The target is a DNA-binding protein from Sphingomonadaceae.

Target sequence: MSMQSYKPTLKMASAARRGLRLREKFDRGGTQVGVDRAHQLVERRDLTAADVKSMHSFFARHDVDKAGKAHKWNSDSDPSAGFIAWLLWGGDAGKQWADRKVRTINDE

Starting minibinder sequence: MSKREVREEIVALFEGGEIDADEMFTRFFAHADEDDIDRSERALASVPDDDNDDEEDEAFLEVLYLLLRELIEREDQ

Predicted structure:
């Protein structure tokens, strides 16, 4: 079994940078795990297949947070904690990317 | 250095092959003010998804490069 590595796209890195910035500004969103993920994405460090699966699971579990009533989704001025966490993991770009890569991993 | 001068230097270094796309990305955000960051982040989020990571990155870089050129022109005011 070959060890595959997965480099985050620039779009994912940009989303993670935005997440870190908004988290600092509003003091909400994500855990230390999310912050560590965001740094991996911003630095475009190679991720493992396990990382990709973890991201895929995160997005699946947290898709419901878009329907939350506190603050706003996709807002620079009043972002929800759920939105900021979403961005830390790469945002919609990260979700689309993880969905693509999981299909590749599962075909092994 | 003024914001304009910093942006011009980033463009010149990138066009001359002295910095790569990752370095251009890093330098852009290190020197942008908050209003420029918010607008730039929205524009970059609008880059279409692509099944090919390299094609998506190329499209992202085109938008980033155009944003830098646009910000330089605004500072001419």
């Amino acid at each position: 079994m070959s060890m595959q590595s997965y480099k985050p796209t620039l779009k994912m890195a940009s989303a993670a940078r935005r997440g870190l910035r908004l988290r600092e500004k509003f003091d909400r969103g994500g855990t230390q795990v999310g912050v560590d993920r965001a740094h991996q994405l911003v630095e475009r460090r190679d991720l493992t297949a396990a990382d990709v699966k973890s991201m895929h699971s995160f997005f699946a579990r947290h898709d419901v947070d878009k329907a939350g009533k506190a603050h706003k989704w996709n807002s620079d001025s009043d972002p929800s904690a759920g939105f900021i966490a979403w961005l830390l993991w790469g945002g919609d770009a990260g979700k689309q990317w993880a969905d693509r890569k999981v299909r590749t991993i599962n075909d092994e | 250095m003024s914001k304009r001068e910093v942006r011009e230097e980033i463009v010149a270094l990138f066009e001359g092959g002295e910095i790569d796309a990752d370095e251009m990305f890093t330098r852009f955000f290190a020197h942008a003010d908050e209003d420029d960051i918010d607008r730039s982040e929205r524009a970059l989020a609008s880059v279409p998804d692509d099944d090919n990571d390299d094609e998506e990155d190329e499209a992202f870089l085109e938008v980033l490069y155009l944003l830098l050129r646009e910000l330089i022109e605004r500072e001419d005011q």

Every structure and binding outcome described here was computed, not measured.

## Candidate 1: Phe25, Thr26 and Glu41

The binder received valine in place of Phe25, lysine in place of Thr26 and aspartate in place of Glu41. On the target, Phe25 had rested against Ala13 and Ser14, Thr26 had grazed Arg17, and Glu41 had formed salt bridges with Arg18 and Arg21.

The binding prediction was a gain, and all three edits were kept. Val25 only brushed the target, Lys26 made no lasting contact, and Asp41 retained the Arg21 bridge alone. These sparser contacts do not explain the gain.

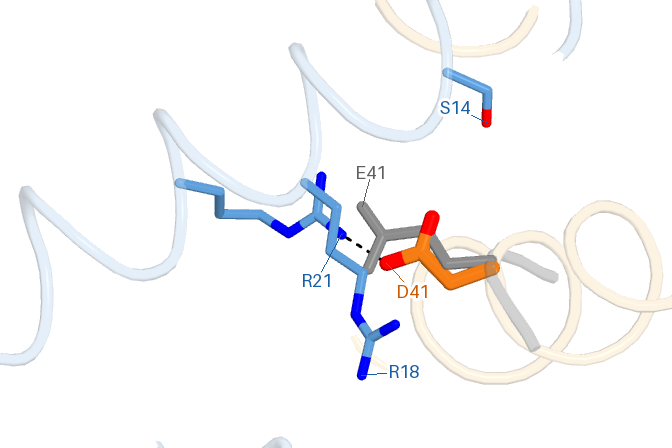
Aspartate (orange) in place of Glu41 (gray), with target Ser14, Arg18 and Arg21 (blue). Dashes in these pictures mark polar contacts in a single prediction; the description keeps to bonds found in a majority of the models.

## Candidate 2: Pro48

Lysine went in place of Pro48, a binder loop residue that grazed target Lys11. Predicted binding showed essentially no change, so proline stayed. The lysine made equally faint contact, probably too little to matter.

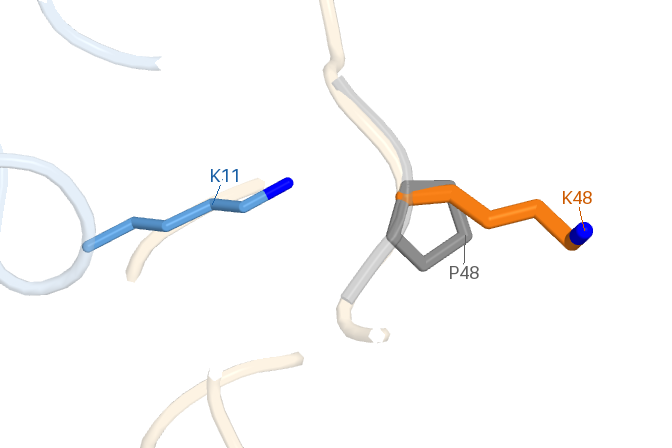
Lysine in place of Pro48, with target Lys11.

## Candidate 3: Ala45

This candidate examined glycine in place of the binder's Ala45, which also brushed target Lys11. Modelled binding was about the same, and alanine remained. Glycine kept that light touch, suggesting the methyl group contributed little.

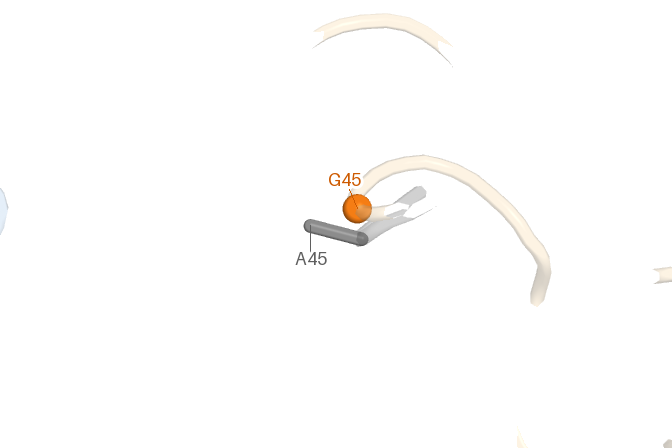
Glycine in place of Ala45, with no target residue near enough to draw.

## Candidate 4: Asp22, Leu44 and Asp51

The binder took glutamate in place of Asp22, alanine in place of Leu44 and threonine in place of Asp51. On the target, these had respectively bridged to Arg44, skimmed Lys11 and Ser14, and leaned on Arg100.

The predicted result was a loss, and the edits were dropped. Glu22 paired with target Lys7 instead, Ala44 stayed marginal, and Thr51 scarcely reached Arg100. Loosening the hold on either arginine may have hurt.

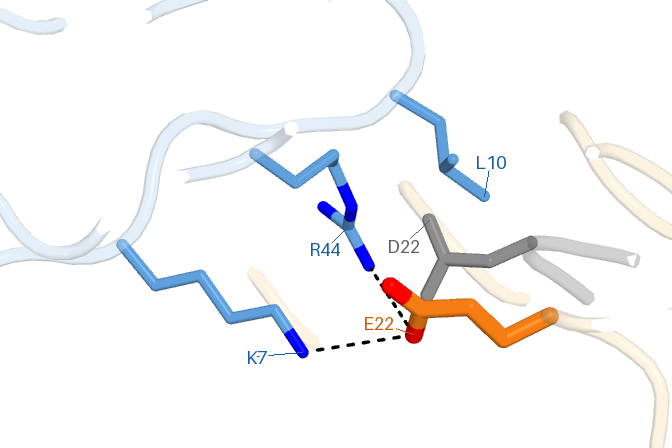
Glutamate in place of Asp22, with target Lys7, Leu10 and Arg44.

## Candidate 5: Asp49

Phenylalanine went in place of the binder's Asp49, which had bridged to target Lys11 and lain against Gln96. The computed change in binding was negligible, so aspartate stayed. The ring settled against target Lys11, Asp92, Ala93 and Gln96, and nearby backbone hydrogen bonds appeared, perhaps offsetting the lost salt bridge.

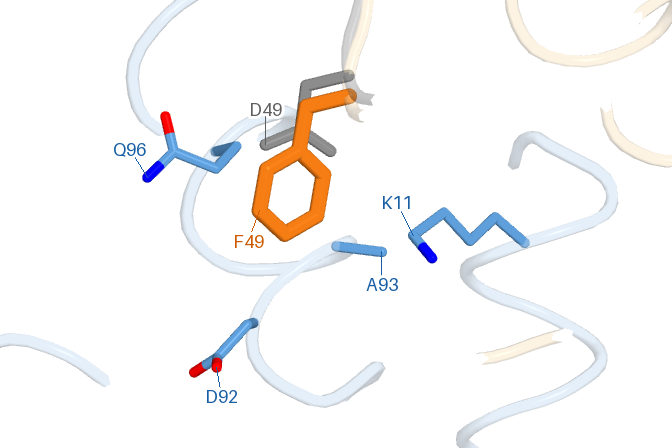
Phenylalanine in place of Asp49, with target Lys11, Asp92, Ala93 and Gln96.

## Candidate 6: Asp49, Asp50 and Asp57

Here glutamate stood in place of the binder's Asp49, Asp50 and Asp57. Asp49 had paired with target Lys11, and Asp50 had grazed Arg100. Asp57 had nestled against target Thr9 and Leu10, hydrogen-bonding to the Leu10 backbone and bridging to Arg44.

Predicted binding was greatly diminished, and the candidate was discarded. The glutamates largely preserved the old contacts, and Glu50 added a backbone hydrogen bond to target Arg100, although binder Asp51 lost its packing there. The contacts leave so large a drop unexplained.

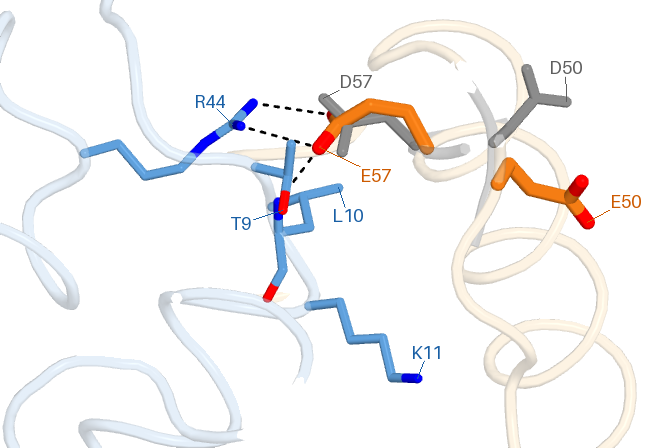
Glutamate in place of Asp57 and Asp50, with target Thr9, Leu10, Lys11 and Arg44.

## Candidate 7: Pro48 and Asp57

The binder received glutamate in place of Pro48, beside target Lys11, and arginine in place of Asp57, the partner of target Thr9, Leu10 and Arg44.

The prediction was a large loss, and neither edit was kept. The binder could not be placed reliably, so its new contacts were unknown. A positive charge facing Arg44 plausibly turned attraction into repulsion.

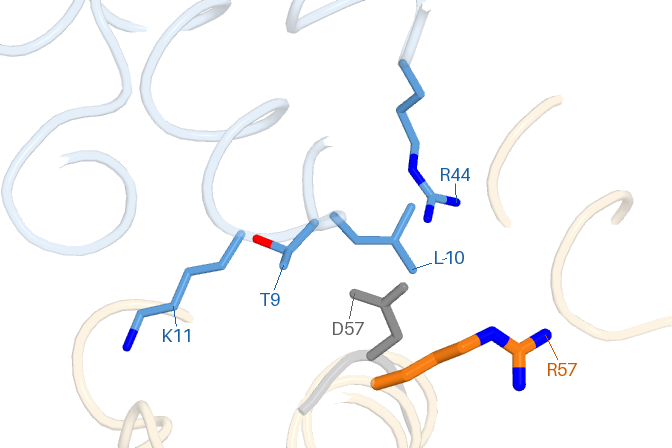
Arginine in place of Asp57, with target Thr9, Leu10, Lys11 and Arg44.

## Candidate 8: Ala21 and Asp57

Threonine went in place of the binder's Ala21, which skimmed target Leu10, and glutamate in place of Asp57, which bonded to that leucine's backbone.

Computed binding decreased sharply, and both edits were dropped. No trustworthy arrangement of the complex emerged. Every candidate that altered Asp57 had fared badly, hinting that its length and charge mattered, though it was never edited alone.

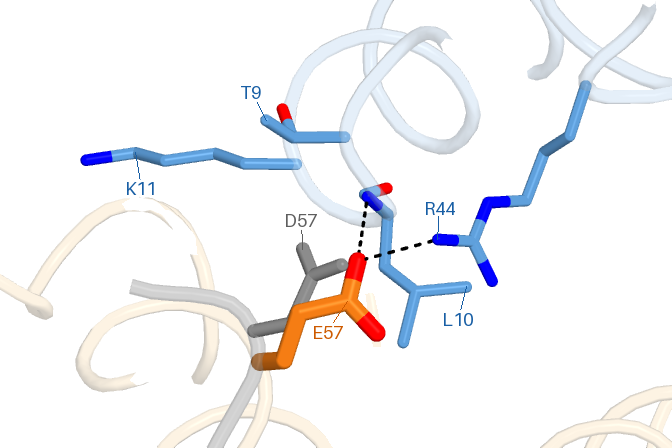
Glutamate in place of Asp57, with target Thr9, Leu10, Lys11 and Arg44.

## Candidate 9: Ile37 and Asp38

This candidate examined alanine in place of the binder's Ile37, which leaned on target Arg21, and asparagine in place of Asp38, which sat near target Asp76.

Modelled binding was enhanced, making this the best design so far. Ala37 only grazed Arg21, while Asn38 hydrogen-bonded to it and rested on Asp76. Binder Arg42 also gained a salt bridge to Asp76. Removing a negative charge beside that acid probably eased repulsion, but neither edit was tested separately.

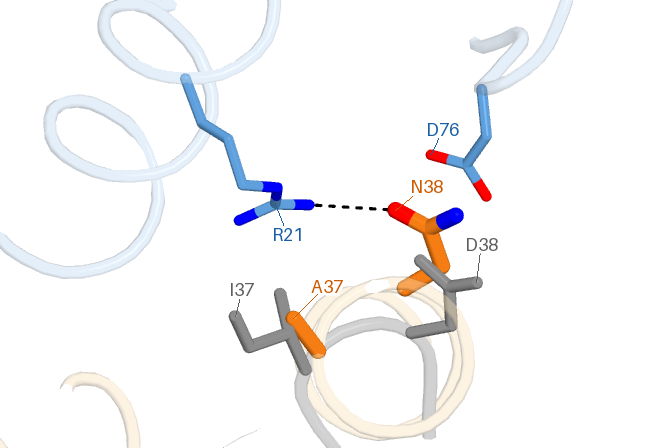
Asparagine in place of Asp38 and alanine in place of Ile37, with target Arg21 and Asp76.

## Candidate 10: Glu34

Aspartate went in place of the binder's Glu34, which formed a salt bridge with target Lys25. The binding prediction was essentially no change, so glutamate stayed. The bridge survived, perhaps because the flexible lysine could reach either acid.

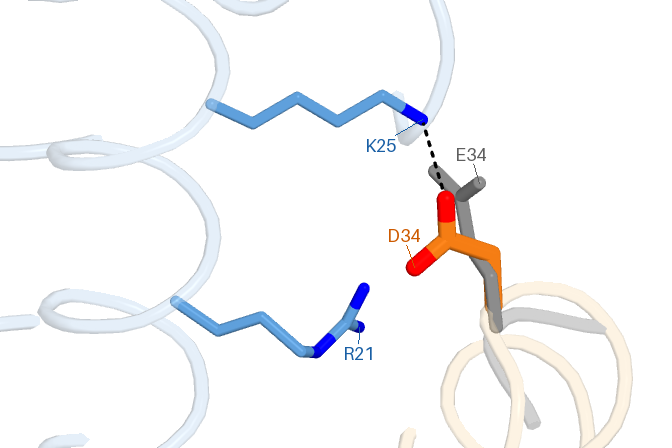
Aspartate in place of Glu34, with target Arg21 and Lys25.

## Candidate 11: Glu34 and Leu44

The binder took leucine in place of Glu34, the partner of target Lys25, and proline in place of Leu44, which brushed target Lys11 and Ser14.

Predicted binding fell steeply, and the edits were discarded. The binder's position was too uncertain to read contacts. Leucine cannot form a salt bridge and proline tends to break helices, so either could have contributed.

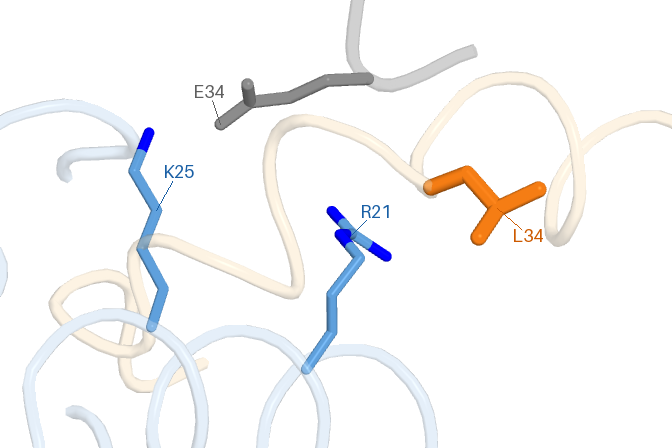
Leucine in place of Glu34, overlaid on the earlier design's pose, with target Arg21 and Lys25.

## Candidate 12: Val25 and Glu34

Here tyrosine stood in place of the binder's Val25, which skimmed target Leu10 and Arg17, and aspartate in place of Glu34, which paired with target Lys25.

Expected binding was greatly diminished, and neither edit was retained. Tyr25 pressed against target Ser14 and Arg17, hydrogen-bonding to the serine, while Asp34 kept its bridge. Since Asp34 alone had been neutral, tyrosine was the likely cause, perhaps fitting poorly despite its added contacts.

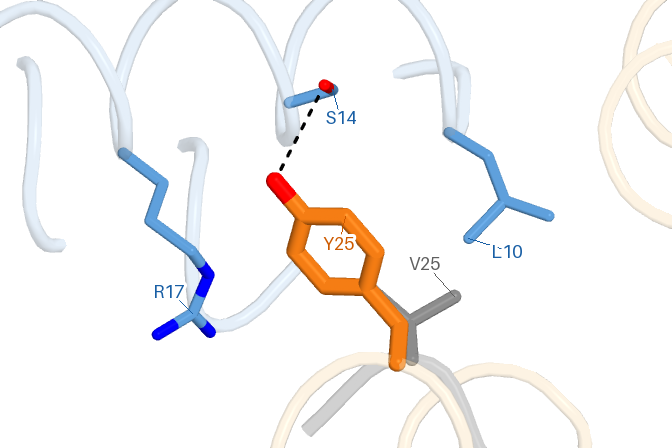
Tyrosine in place of Val25, with target Leu10, Ser14 and Arg17.

## Candidate 13: Val25

Methionine went in place of the binder's Val25, which scarcely reached target Leu10 and Arg17.

The prediction was a gain, and this became the best design so far. Met25 settled against target Ser14, although binder Leu61 lost its packing against Leu10. A flexible, nonpolar chain may have filled space that valine left open without tyrosine's rigid bulk.

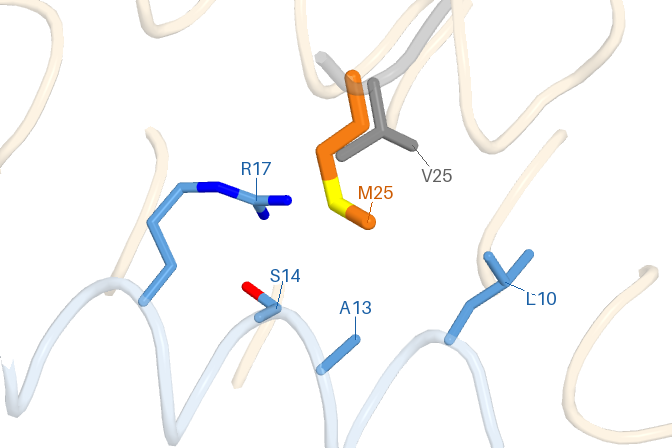
Methionine in place of Val25, with target Leu10, Ala13, Ser14 and Arg17.

## Candidate 14: Leu44, Asp50 and Phe60

The binder received isoleucine in place of Leu44, glutamate in place of Asp50 and tyrosine in place of Phe60. On the target, Leu44 had grazed Lys11 and Ser14, Asp50 had made a backbone hydrogen bond to Arg100, and Phe60 had covered Leu10, Lys11 and Ser14.

The computed change in binding was a large decrease, so all three were dropped. Ile44 leaned on Lys11, Glu50 kept the backbone bond, and Tyr60 left Lys11 and hydrogen-bonded to Ser14. Binder Met25 shifted off that serine, so the added hydroxyl may have crowded this patch, though the edits cannot be separated.

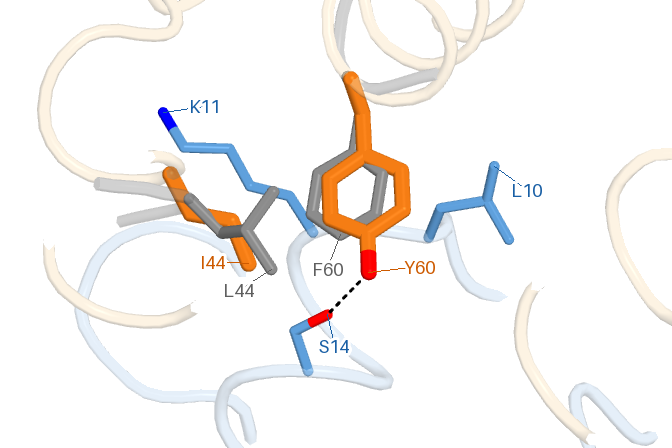
Tyrosine in place of Phe60 and isoleucine in place of Leu44, with target Leu10, Lys11 and Ser14.

## Candidate 15: Ala37, Asp51 and Glu56

This candidate examined tyrosine in place of both Ala37 and Glu56 of the binder, and asparagine in place of Asp51. On the target, Ala37 by now rested against Arg21, Asp51 lay on Arg100, and Glu56 hydrogen-bonded to Thr9 and touched Lys11.

Modelled binding was much diminished, and the candidate was set aside. No dependable placement was found. Removing two acids near a basic surface, or adding two bulky rings, might have been responsible.

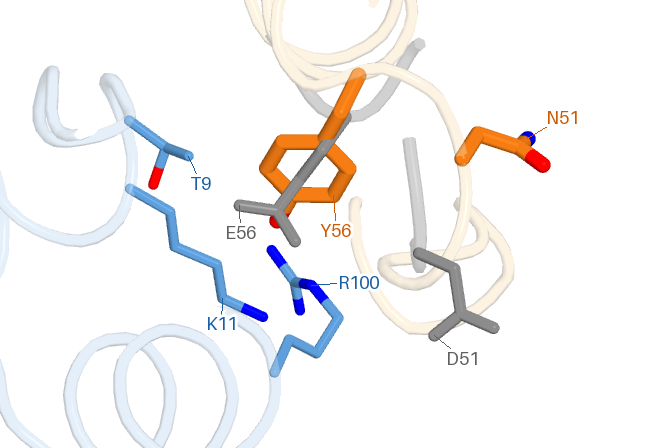
Tyrosine in place of Glu56 and asparagine in place of Asp51, with target Thr9, Lys11 and Arg100.

## Candidate 16: Met25, Asn38 and Asp41

The binder took tyrosine in place of Met25, aspartate in place of Asn38 and glutamate in place of Asp41. On the target, Met25 had touched Ser14, Asn38 had engaged Arg21 and Asp76, and Asp41 had met Arg18 and Arg21.

The binding prediction was a heavy loss, and nothing was kept. Tyr25 hydrogen-bonded to target Arg17 and the Ser14 backbone, and both acids bridged to Arg21, but Asp38 again faced Asp76. That repulsion and the tyrosine's fit were both plausible causes.

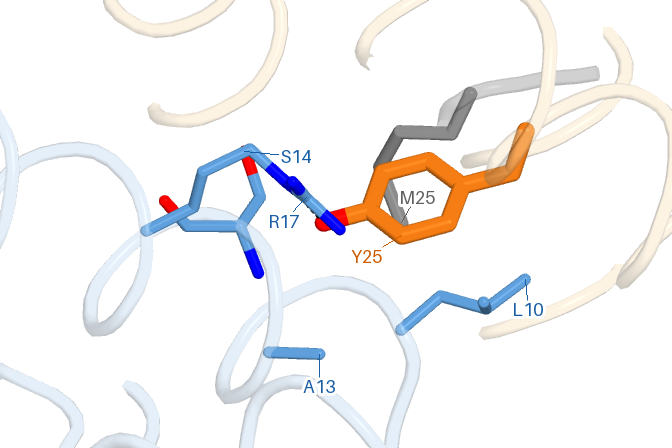
Tyrosine in place of Met25, with target Leu10, Ala13, Ser14 and Arg17.

## Candidate 17: Ala21

Leucine went in place of the binder's Ala21, which lightly touched target Leu10. Predicted binding decreased sharply, so alanine stayed. Leu21 pressed against Leu10 while binder Met25 lost its packing against target Ser14, suggesting that the extra bulk disturbed the neighbouring fit.

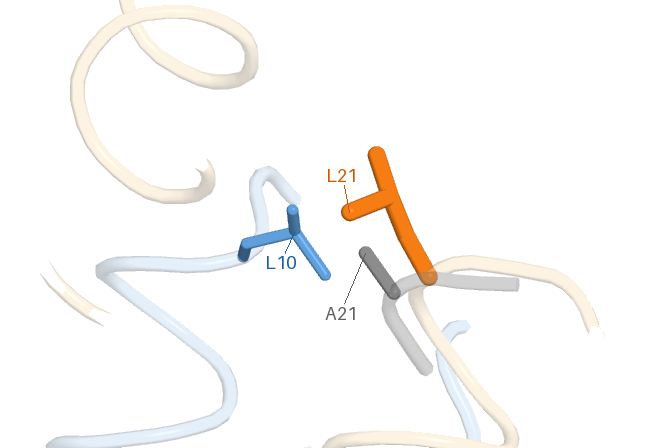
Leucine in place of Ala21, with target Leu10.

## What this target wants

Candidate 13 was the best overall, with far better predicted binding than the start. It carried Met25, Lys26, Ala37, Asn38 and Asp41.

Final sequence: MSKREVREEIVALFEGGEIDADEMMKRFFAHADEDDANRSDRALASVPDDDNDDEEDEAFLEVLYLLLRELIEREDQ

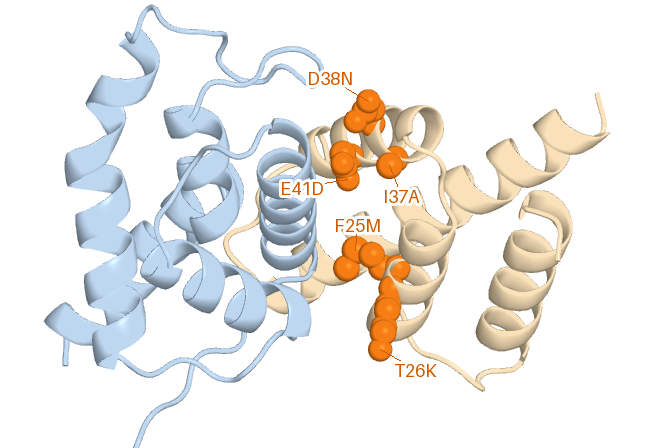
The final complex, with the target pale blue, the binder pale orange and side chains that differ from the start as orange spheres.

The predictions favor acidic binder residues facing the target's basic ones: Asp22 and Asp57 at Arg44, either acid at position 34 for Lys25, Asp41 at Arg21, and Asp53 at Arg100 and Lys101. Near the target's acidic Asp76, they favor neutral Asn38 alongside positive Arg42.

Around target Leu10, Ser14 and Arg17, the favored binder offers nonpolar side chains: small Ala21, flexible Met25, and aromatic Phe29 and Phe60. Binder positions 45, 48 and 49 each tolerated a single edit without benefit.

The predictions argue against leucine at binder position 21 and tyrosine at 25. More tentatively, because these edits came with others, they discourage replacing Asp57, putting proline at 44 or adding a hydroxyl to Phe60. Extra contacts alone were a poor guide to predicted binding.